# Fitting a minibinder to a helical surface of 2'-deoxynucleoside 5'-phosphate N-hydrolase 1

A surface that mixes aliphatic side chains and exposed backbone with polar groups poses a problem of balance: a binder must cover the nonpolar parts while compensating the polar ones for the water they lose. The site considered here, on 2'-deoxynucleoside 5'-phosphate N-hydrolase 1, is of this kind. All structures and binding effects below are inferred by computation, and none is measured.

Target sequence: MKIYVCHSSGFDFRKELYEPIRNSFLNTKHEFIFPHEKSNEVFNSKEVIPTCDLVIAEISYPSTGLGIELGWANKDKKRIVLIYRKGSKVSRSLRIVSNDFTEYSNEKDLIKKLESALK

Starting minibinder, 67 residues: GSEDFSEEDILDAMEEDGYEEAEKKYPNSPAFQKVKEAFEKLKKEAEENGDVDEFMLFFIAFGLAVN

Predicted complex (target, then binder):
Amino acid sequence: MKIYVCHSSGFDFRKELYEPIRNSFLNTKHEFIFPHEKSNEVFNSKEVIPTCDLVIAEISYPSTGLGIELGWANKDKKRIVLIYRKGSKVSRSLRIVSNDFTEYSNEKDLIKKLESALK
Amino acid sequence: GSEDFSEEDILDAMEEDGYEEAEKKYPNSPAFQKVKEAFEKLKKEAEENGDVDEFMLFFIAFGLAVN
């Protein structure tokens, strides 16, 4: 699948999200689109999201950009997998874009949970 | 037509001042009315679940309403 990954800039997303996925077998099975892998420049997610099969949204840290991208994905009727770190304050109001709430506790568990969610 | 406000102007006001202040600033903007309609619909749906995160719902509504 072609998978867009959106998230807040409020955490070390390269270390905590991008690298674990890139170093996993999931990277051999799917094409992951990471908006800020090589640059902090504005990413044209509005035009990229429609081309993807699925959106993964890391929702542990709310942000304006994350909300907008969820709205775009929902408008395009994309399947959205909401992932969050154990202990984060996550609002169930995000059910309006997806019923798929997947909790993870660490990087190894993140990969296990994504493996199951992406089947 | 009526007001010459860009979608970016609306977004900047929502980010800086919040929904209520953006509403006061652009009450007749067709772009803002689309966002308002989407937000109120989302808020109504979220209230049925007993939990409303207005911050995230604002910006989800922007993404839904603005192409």
């Amino acid at each position: 699948m072609k998978i867009y990954v959106c998230h807040s800039s409020g955490f070390d997303f390269r270390k905590e999200l991008y690298e674990p996925i890139r170093n996993s077998f999931l990277n051999t099975k799917h094409e992951f689109i990471f908006p800020h892998e090589k640059s902090n420049e504005v990413f044209n997610s509005k035009e990229v999201i429609p081309t993807c099969d699925l959106v993964i949204a890391e929702i542990s840290y709310p942000s304006t950009g994350l909300g907008i991208e969820l709205g775009w994905a929902n408008k395009d009727k994309k399947r959205i997998v909401l992932i969050y770190r154990k202990g984060s304050k996550v609002s169930r109001s995000l059910r309006i874009v997806s019923n798929d709430f997947t909790e993870y506790s660490n990087e190894k568990d993140l990969i296990k949970k994504l493996e199951s969610a992406l089947k | 037509g009526s007001e010459d406000f860009s979608e970016e102007d609306i977004l900047d006001a929502m980010e800086e001042d919040g929904y209520e202040e953006a509403e006061k600033k652009y009450p007749n903007s067709p772009a803002f009315q689309k966002v308002k309609e989407a937000f109120e619909k989302l808020k109504k749906e979220a209230e049925e679940n007993g939990d409303v995160d207005e911050f995230m719902l604002f910006f989800i509504a922007f993404g839904l309403a603005v192409n």

At the start, the binder's fourth helix lies against two target segments, Pro62 to Lys75 and Ser91 to Val97. Its first helix also meets the former, while its third helix and the following loop meet the latter. Each step makes substitutions in the running best, initially this starting binder, and is compared with it.

## 1. p.Leu42Asn + p.Phe55Gln

With p.Leu42Asn + p.Phe55Gln, predicted affinity increases. Binder Asn42 rests against target Ile96 as the leucine did, whereas Gln55 gives up the phenylalanine's contacts with target Pro62, Ser63 and Thr64. Nearby, binder Met56 reaches target Gly67, and binder Phe59 leaves target Ile68. Removing the ring may let the helix settle differently, though the contacts offer no clear explanation. Both substitutions are carried forward.

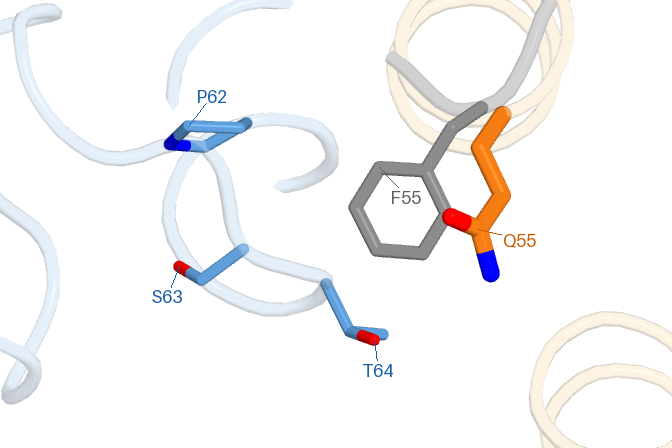
The p.Phe55Gln site, with the old side chain in gray, the new one in orange, and target Pro62, Ser63 and Thr64 in blue. Only one of the repeated predictions is pictured each time, with dashes for its possible hydrogen bonds; a bond that most other predictions lack is treated as absent in the text.

## 2. p.Glu15Tyr + p.Leu57Met + p.Phe62Met

The combination p.Glu15Tyr + p.Leu57Met + p.Phe62Met gives a large predicted loss. Binder Tyr15 lies across target Thr64, Gly65 and Ile68 but lacks the glutamate's hydrogen bond to Thr64. Both methionines keep their predecessors' partners. The missing bond and the more flexible side chains may outweigh a new salt bridge from binder Glu8 to target Lys46. The running best is unchanged.

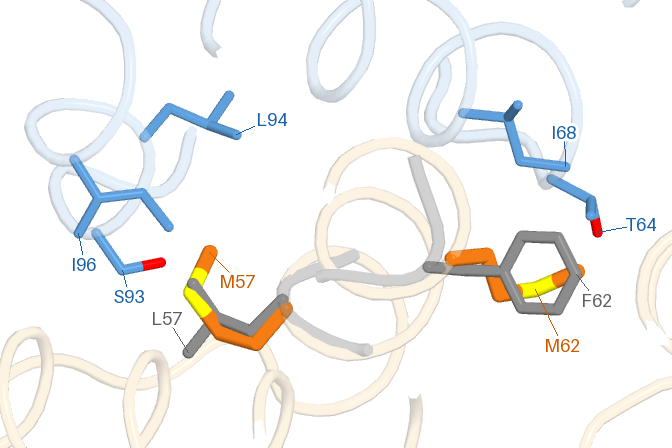
Binder p.Leu57Met and p.Phe62Met beside target Ile68, Ser93 and Ile96.

## 3. p.Val52Tyr + p.Asn67His

The p.Val52Tyr + p.Asn67His variant is predicted to bind more weakly and is set aside. Binder His67 trades the asparagine's hydrogen bonds with target Lys46 and Lys75 for packing against those lysines and Trp72, plus a bond to target Asp76. Binder Tyr52 finds no lasting partner, where valine grazed target Ser93. Either the exchange of bonds or the added bulk in the loop could be responsible.

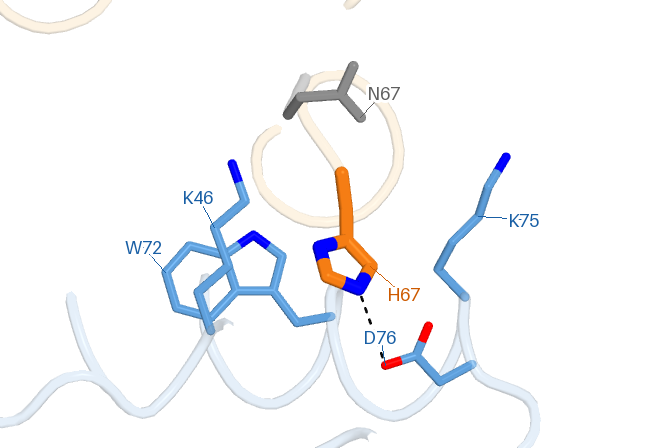
Binder p.Asn67His among target Lys46, Trp72, Lys75 and Asp76.

## 4. p.Asn49Leu + p.Leu64Gln

Introducing p.Asn49Leu + p.Leu64Gln is predicted to boost binding. Binder position 49, previously unengaged, now packs against target Arg95, whose methylene chain can suit a leucine. Binder Gln64 keeps the contact with target Gly71, hydrogen-bonds to target Asn74 and makes a backbone bond to target Lys75. An amide plausibly matches this polar edge better than a hydrocarbon, but the two contributions cannot be separated. Both enter the running best.

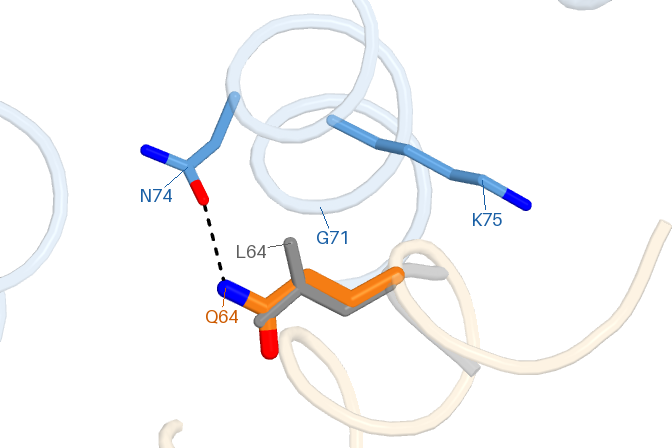
Binder p.Leu64Gln facing target Gly71, Asn74 and Lys75.

## 5. p.Val52Ala + p.Phe62Glu + p.Gly63Asp

For p.Val52Ala + p.Phe62Glu + p.Gly63Asp, the predicted effect is strongly negative. The variant cannot be placed reliably on the target and is discarded. In the running best, binder Phe62 covers target Ile68, while binder Gly63 skims target Ile68, Gly71, Trp72 and Lys75. Carboxylates here would probably have to shed water in a cramped, largely nonpolar space.

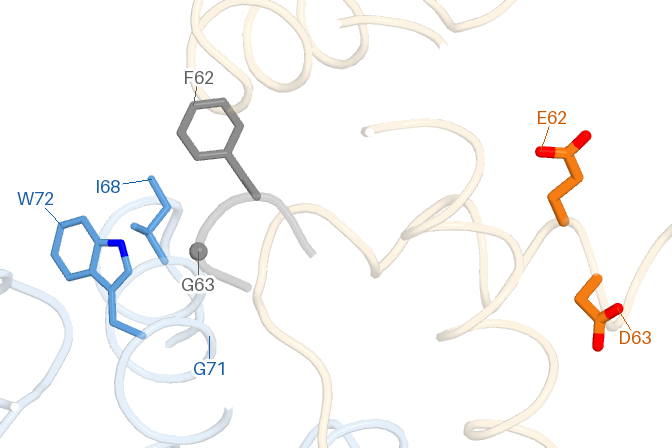
Binder p.Gly63Asp and p.Phe62Glu, laid onto the earlier design's pose, with target Ile68, Gly71 and Trp72.

## 6. p.Phe59Leu + p.Asn67Tyr

After p.Phe59Leu + p.Asn67Tyr, predicted affinity decreases. Binder Leu59 still meets target Thr64 and Gly67, but binder Met56 loses target Leu66. Binder Tyr67 lies against target Lys46, Trp72 and Lys75 without the asparagine's hydrogen bonds. As in step 3, a terminal ring may be a poor exchange, although the smaller side chain at position 59 could also matter. Neither substitution is kept.

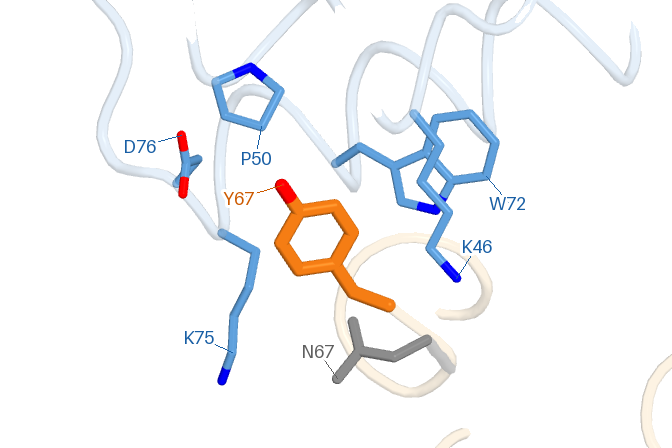
Binder p.Asn67Tyr near target Lys46, Trp72 and Lys75.

## 7. p.Ala46Val + p.Gly63Leu

The pair p.Ala46Val + p.Gly63Leu is predicted to diminish binding greatly and is dropped. No dependable bound arrangement emerges. Both original residues are small and only brush the target, binder Ala46 at target Ser93 and Ile96, and binder Gly63 around target Gly71. Since no charge is added, crowding is the likelier cause: a light contact need not mean spare room.

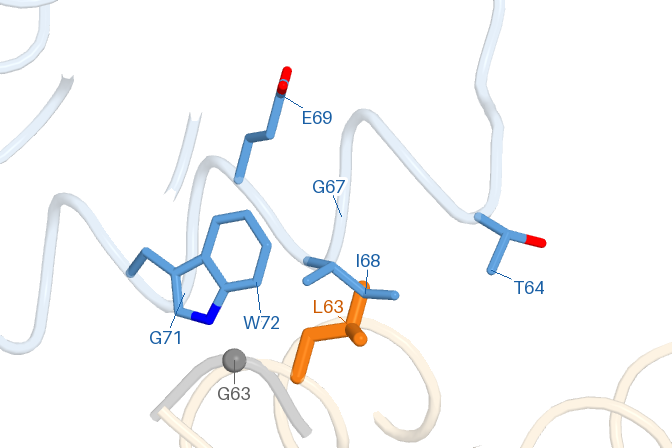
Binder p.Gly63Leu, superimposed on the earlier design's pose, with target Gly67, Ile68, Gly71 and Trp72.

## 8. p.Glu15Asn + p.Asp51Phe

Combining p.Glu15Asn + p.Asp51Phe brings a predicted loss. Binder Phe51 touches target Arg92 and Ser93, but its ring cannot accept the hydrogen bonds that aspartate makes with their backbone. Binder Asn15 still bonds to target Thr64 but no longer packs there, and binder Asn67 loses its bond to target Lys75. Reduced polar anchoring is a reasonable explanation. The running best stands.

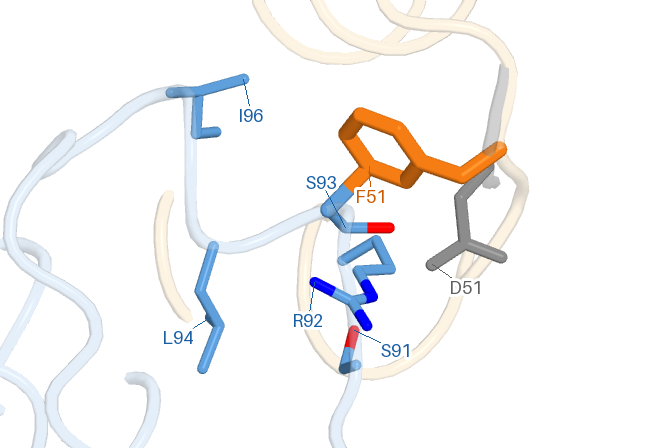
Binder p.Asp51Phe beside target Ser91, Arg92 and Ser93.

## 9. p.Glu15Val + p.Leu49Ala + p.Gly63Phe

A binder carrying p.Glu15Val + p.Leu49Ala + p.Gly63Phe is predicted to bind far more weakly and is not retained. Its position on the target is uncertain, so only the earlier contacts guide interpretation. The side chain of binder Val15 cannot hydrogen-bond to target Thr64, binder Ala49 offers little surface to target Arg95, and a ring at binder position 63 probably collides with the target helix.

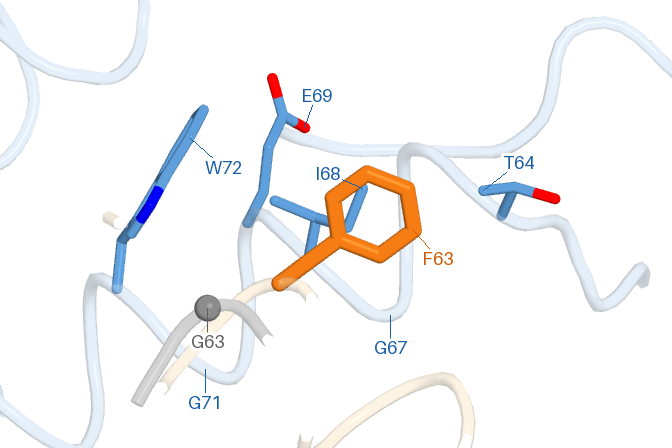
Binder p.Gly63Phe, placed in the earlier design's pose, with target Gly67, Ile68, Gly71 and Trp72.

## 10. p.Tyr26Phe + p.Val35Ile + p.Val66Leu

The set p.Tyr26Phe + p.Val35Ile + p.Val66Leu yields a predicted gain and is carried forward. Binder positions 26 and 35 have no persistent target partner before or after, and Leu66 only grazes target Trp72. Elsewhere, binder Leu11 gains target Thr64 and binder Ile60 gains target Gly71, while binder Asn67 loses its bond to target Lys75. The substituted residues' contacts do not explain the gain; altered packing within the binder may.

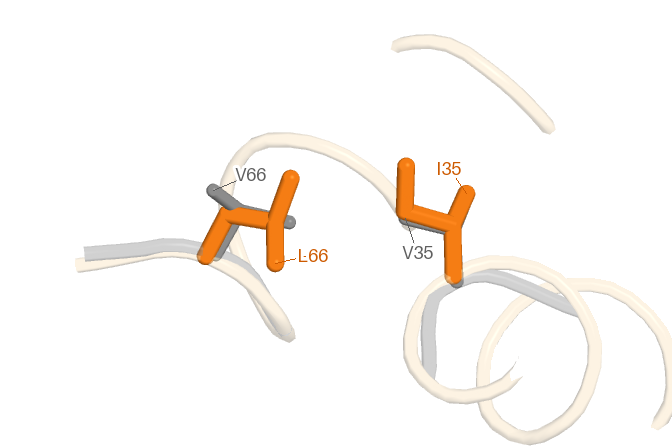
Binder p.Val66Leu and p.Val35Ile, with no target residue near enough to be drawn.

## 11. p.Leu57Val + p.Gly63Thr

With p.Leu57Val + p.Gly63Thr, predicted affinity decreases sharply. Binder Thr63 packs against target Ile68, Gly71 and Trp72 and bonds to the Trp72 backbone. However, binder Val57 no longer reaches target Ser93, binder Asp51 releases target Arg92, and binder Leu11 leaves target Thr64. The threonine may act as a wedge, making local contacts at the expense of the wider fit. The variant is set aside.

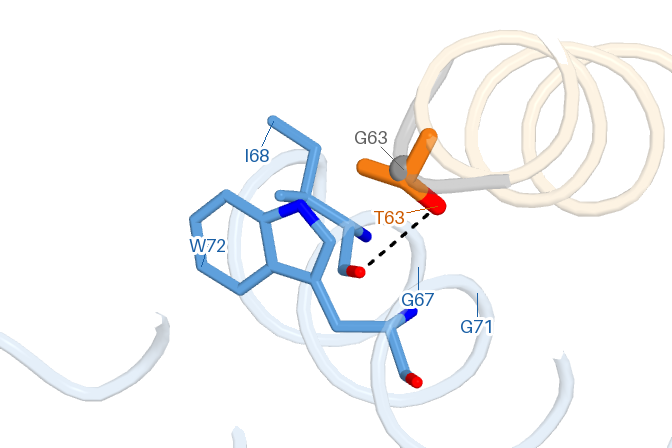
Binder p.Gly63Thr against target Gly67, Ile68, Gly71 and Trp72.

## 12. p.Met56Val + p.Ile60Phe + p.Gln64Leu

The predicted effect of p.Met56Val + p.Ile60Phe + p.Gln64Leu is strongly negative, and the running best remains. Binder Met56 spans target Pro62, Leu66, Gly67 and Leu94, whereas valine reaches only Leu94. Binder Phe60 leaves target Gly67 and extends to target Leu70 and Asn74, while binder Leu64 forfeits the glutamine's hydrogen bonds. All three replacements are hydrophobic, which suggests that reach, shape and polar pairing matter beyond nonpolar character alone.

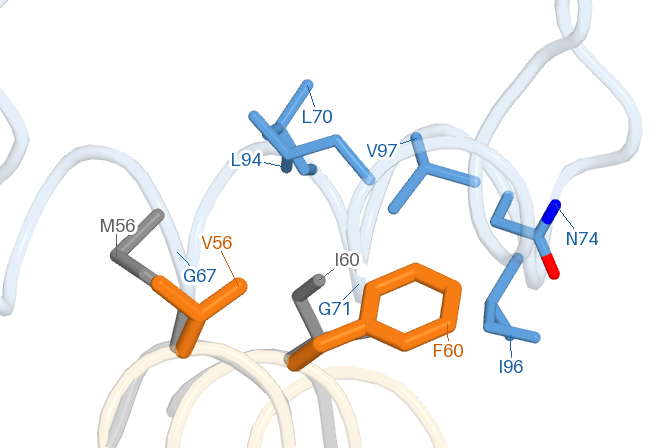
Binder p.Ile60Phe and p.Met56Val with target Gly67, Leu70, Asn74, Leu94 and Val97.

## 13. p.Met56Gly + p.Ile60Gln

Making p.Met56Gly + p.Ile60Gln produces a large predicted loss. Binder Gly56 holds none of the methionine's contacts, and Gln60 keeps target Gly67 but loses target Gly71, Ile96 and Val97. Hydrogen bonds from binder Asp51 to target Ser93 also disappear. Removing one side chain and making its neighbour polar probably dismantles the hydrophobic centre of the interface. Neither change is kept.

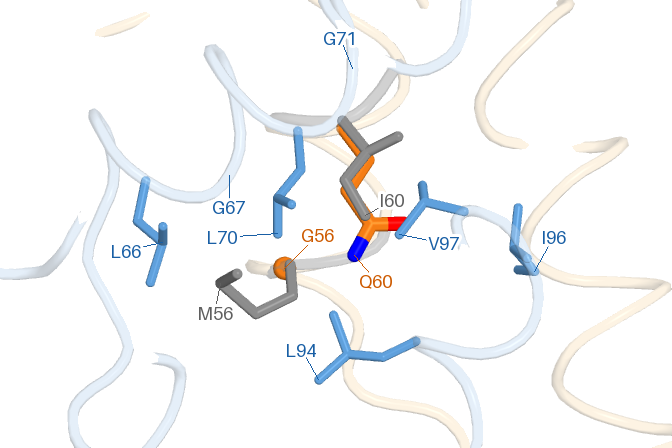
Binder p.Ile60Gln and p.Met56Gly facing target Leu66, Gly67, Leu94, Ile96 and Val97.

## 14. p.Ala46Ile + p.Asp53Tyr + p.Asn67Leu

Together, p.Ala46Ile + p.Asp53Tyr + p.Asn67Leu are predicted to diminish binding severely and are discarded. The modelled complex is too uncertain to give contacts. Beforehand, binder Asp53 hydrogen-bonds to target Ser91 and, through its own backbone, to target Ser93, with binder Ala46 close to the same serine. Bulky replacements could disrupt this arrangement, though a contribution from the lightly engaged binder position 67 cannot be excluded.

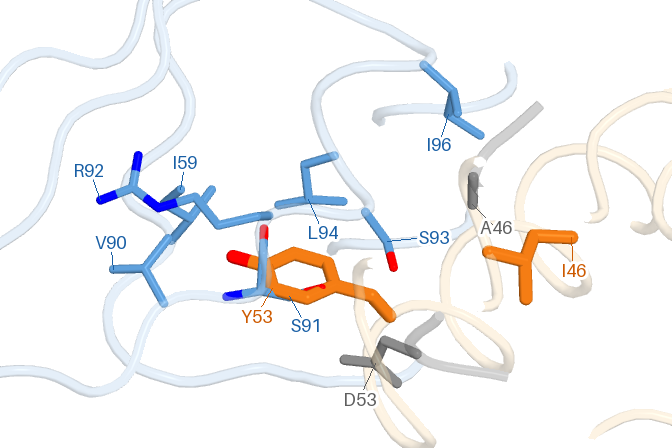
Binder p.Asp53Tyr and p.Ala46Ile, overlaid on the earlier design's pose, with target Ser91, Arg92, Ser93 and Ile96.

## 15. p.Glu15Lys + p.Gln64His

The p.Glu15Lys + p.Gln64His design is predicted to bind more weakly. Binder His64 preserves the hydrogen bond to target Asn74 but not the backbone bond to target Lys75. Binder Lys15 scarcely meets target Thr64, where glutamate both packed and bonded, and binder Asp51 loses its bonds to target Ser93. The cost may therefore be spread over several polar contacts. The running best is retained.

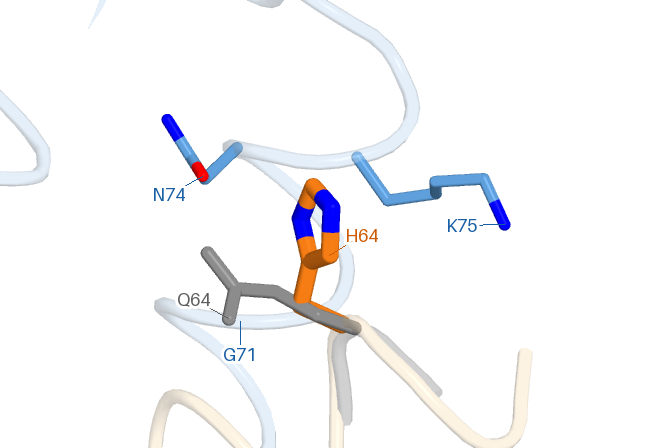
Binder p.Gln64His alongside target Gly71, Asn74 and Lys75.

## 16. p.Glu45Leu + p.Glu48Lys

Under p.Glu45Leu + p.Glu48Lys, predicted affinity is essentially unchanged. Binder position 45 only brushes target Ile96 with either side chain, and position 48 has no stable target contact. These positions appear peripheral enough to tolerate a considerable change in charge. The substitutions are not adopted.

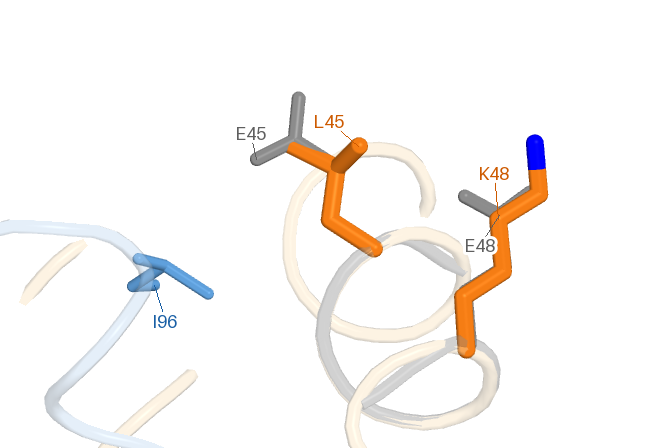
Binder p.Glu45Leu and p.Glu48Lys with target Ile96.

## 17. p.Leu49Phe + p.Asp51Glu + p.Phe62Ile

For p.Leu49Phe + p.Asp51Glu + p.Phe62Ile, the predicted effect is negative. Binder Phe49 touches target Ile96 as well as Arg95, and binder Ile62 keeps target Ile68. The longer binder Glu51 gains a bond to target Ser91 but loses the one to the Ser93 backbone, while binder Met56 loses target Gly67. Similar chemistry may come with a poorer geometric fit, although no single cause stands out. The variant is dropped.

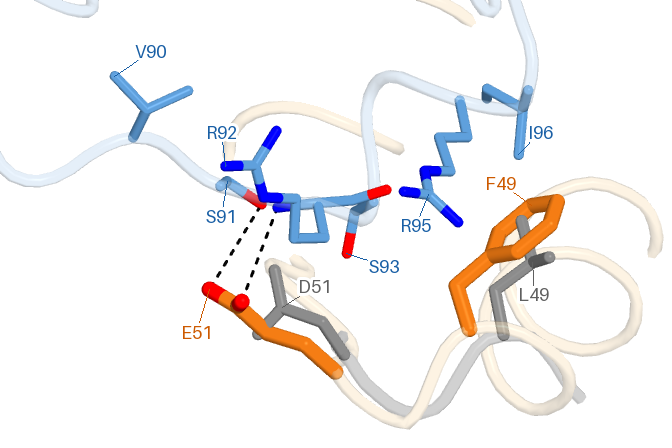
Binder p.Asp51Glu and p.Leu49Phe near target Ser91, Arg92, Ser93, Arg95 and Ile96.

## 18. p.Glu7Gln + p.Glu48Lys

The pair p.Glu7Gln + p.Glu48Lys has a roughly neutral predicted effect and is not carried forward. Neither binder position engages the target consistently, before or after. Together with step 16, this suggests that charge at these outlying positions matters little.

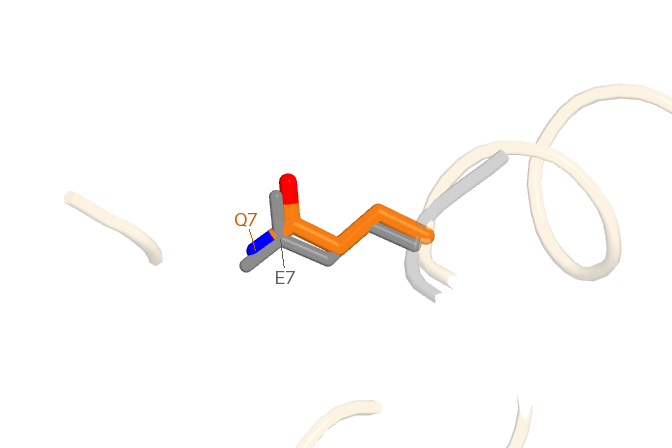
Binder p.Glu7Gln, with no target residue close enough to appear.

## 19. p.Ser2Leu + p.Leu11Ile

With p.Ser2Leu + p.Leu11Ile, the design is predicted to bind about as tightly as before. Binder position 2 remains unengaged. Binder Ile11 meets target Thr64 and Ile68 more lightly than leucine does, while binder Phe59 gains contact with Ile68, perhaps in compensation. The running best is unchanged.

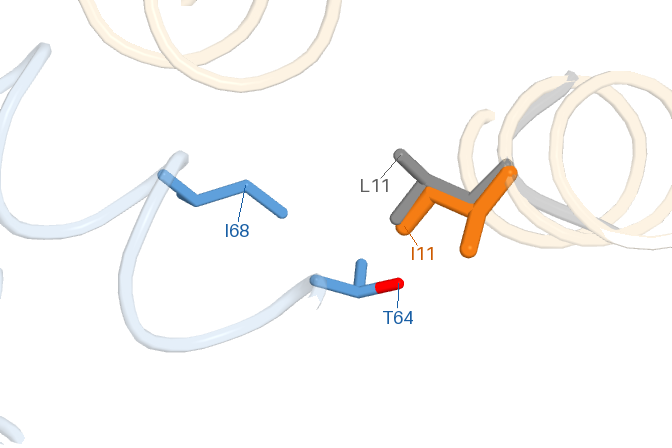
Binder p.Leu11Ile beside target Thr64 and Ile68.

## The resulting design

The overall best is the design from step 10, which carries p.Tyr26Phe + p.Val35Ile + p.Leu42Asn + p.Asn49Leu + p.Phe55Gln + p.Leu64Gln + p.Val66Leu. It is predicted to bind far more tightly than the starting binder, and its interface is modelled with confidence.

Final sequence: GSEDFSEEDILDAMEEDGYEEAEKKFPNSPAFQKIKEAFEKNKKEAEELGDVDEQMLFFIAFGQALN

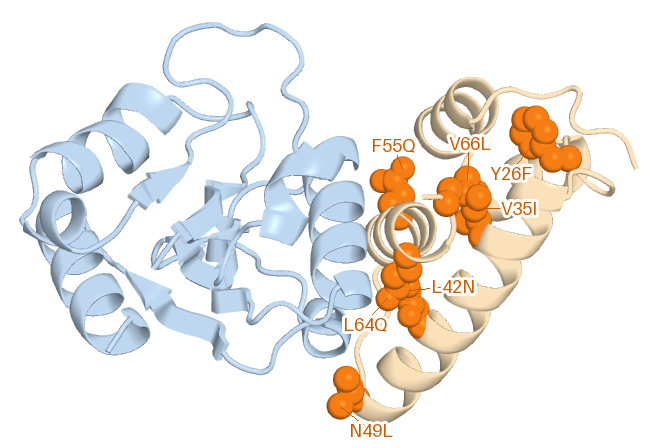
The whole final complex, with the target in pale blue, the binder in pale orange, and side chains that differ from the start as orange spheres.

## What this target wants from a binder

Because every step changes several residues, preferences at single positions remain inferences. At the centre, the predictions favor a closely fitted hydrophobic face on the binder's fourth helix. A long Met56 reaches target Pro62, Leu66, Gly67 and Leu94; aliphatic binder residues Leu57 and Ile60 cover target Ile96 and its surroundings; and the binder's aromatic Phe59 and Phe62 lie over target Thr64, Gly67 and Ile68. Glycine is favored at binder position 63, where every replacement, whether charged, polar or nonpolar, accompanies a large predicted loss.

Around this centre, the predictions favor specific hydrogen-bonding groups: binder Glu15 at target Thr64, the short carboxylates of binder Asp51 and Asp53 at target Ser91 to Ser93, and binder Gln64 at target Asn74. Binder Leu49 adds nonpolar contact with target Arg95. Binder positions 2, 7, 45 and 48 tolerate the changes tried, position 11 accepts isoleucine, and position 55 need not be aromatic.

The predictions argue against adding a side chain at binder position 63, shortening Met56, making Ile60 polar or aromatic, and replacing the acidic anchors. More tentatively, they also disfavor added bulk at binder Ala46 and a ring or leucine in place of binder Asn67.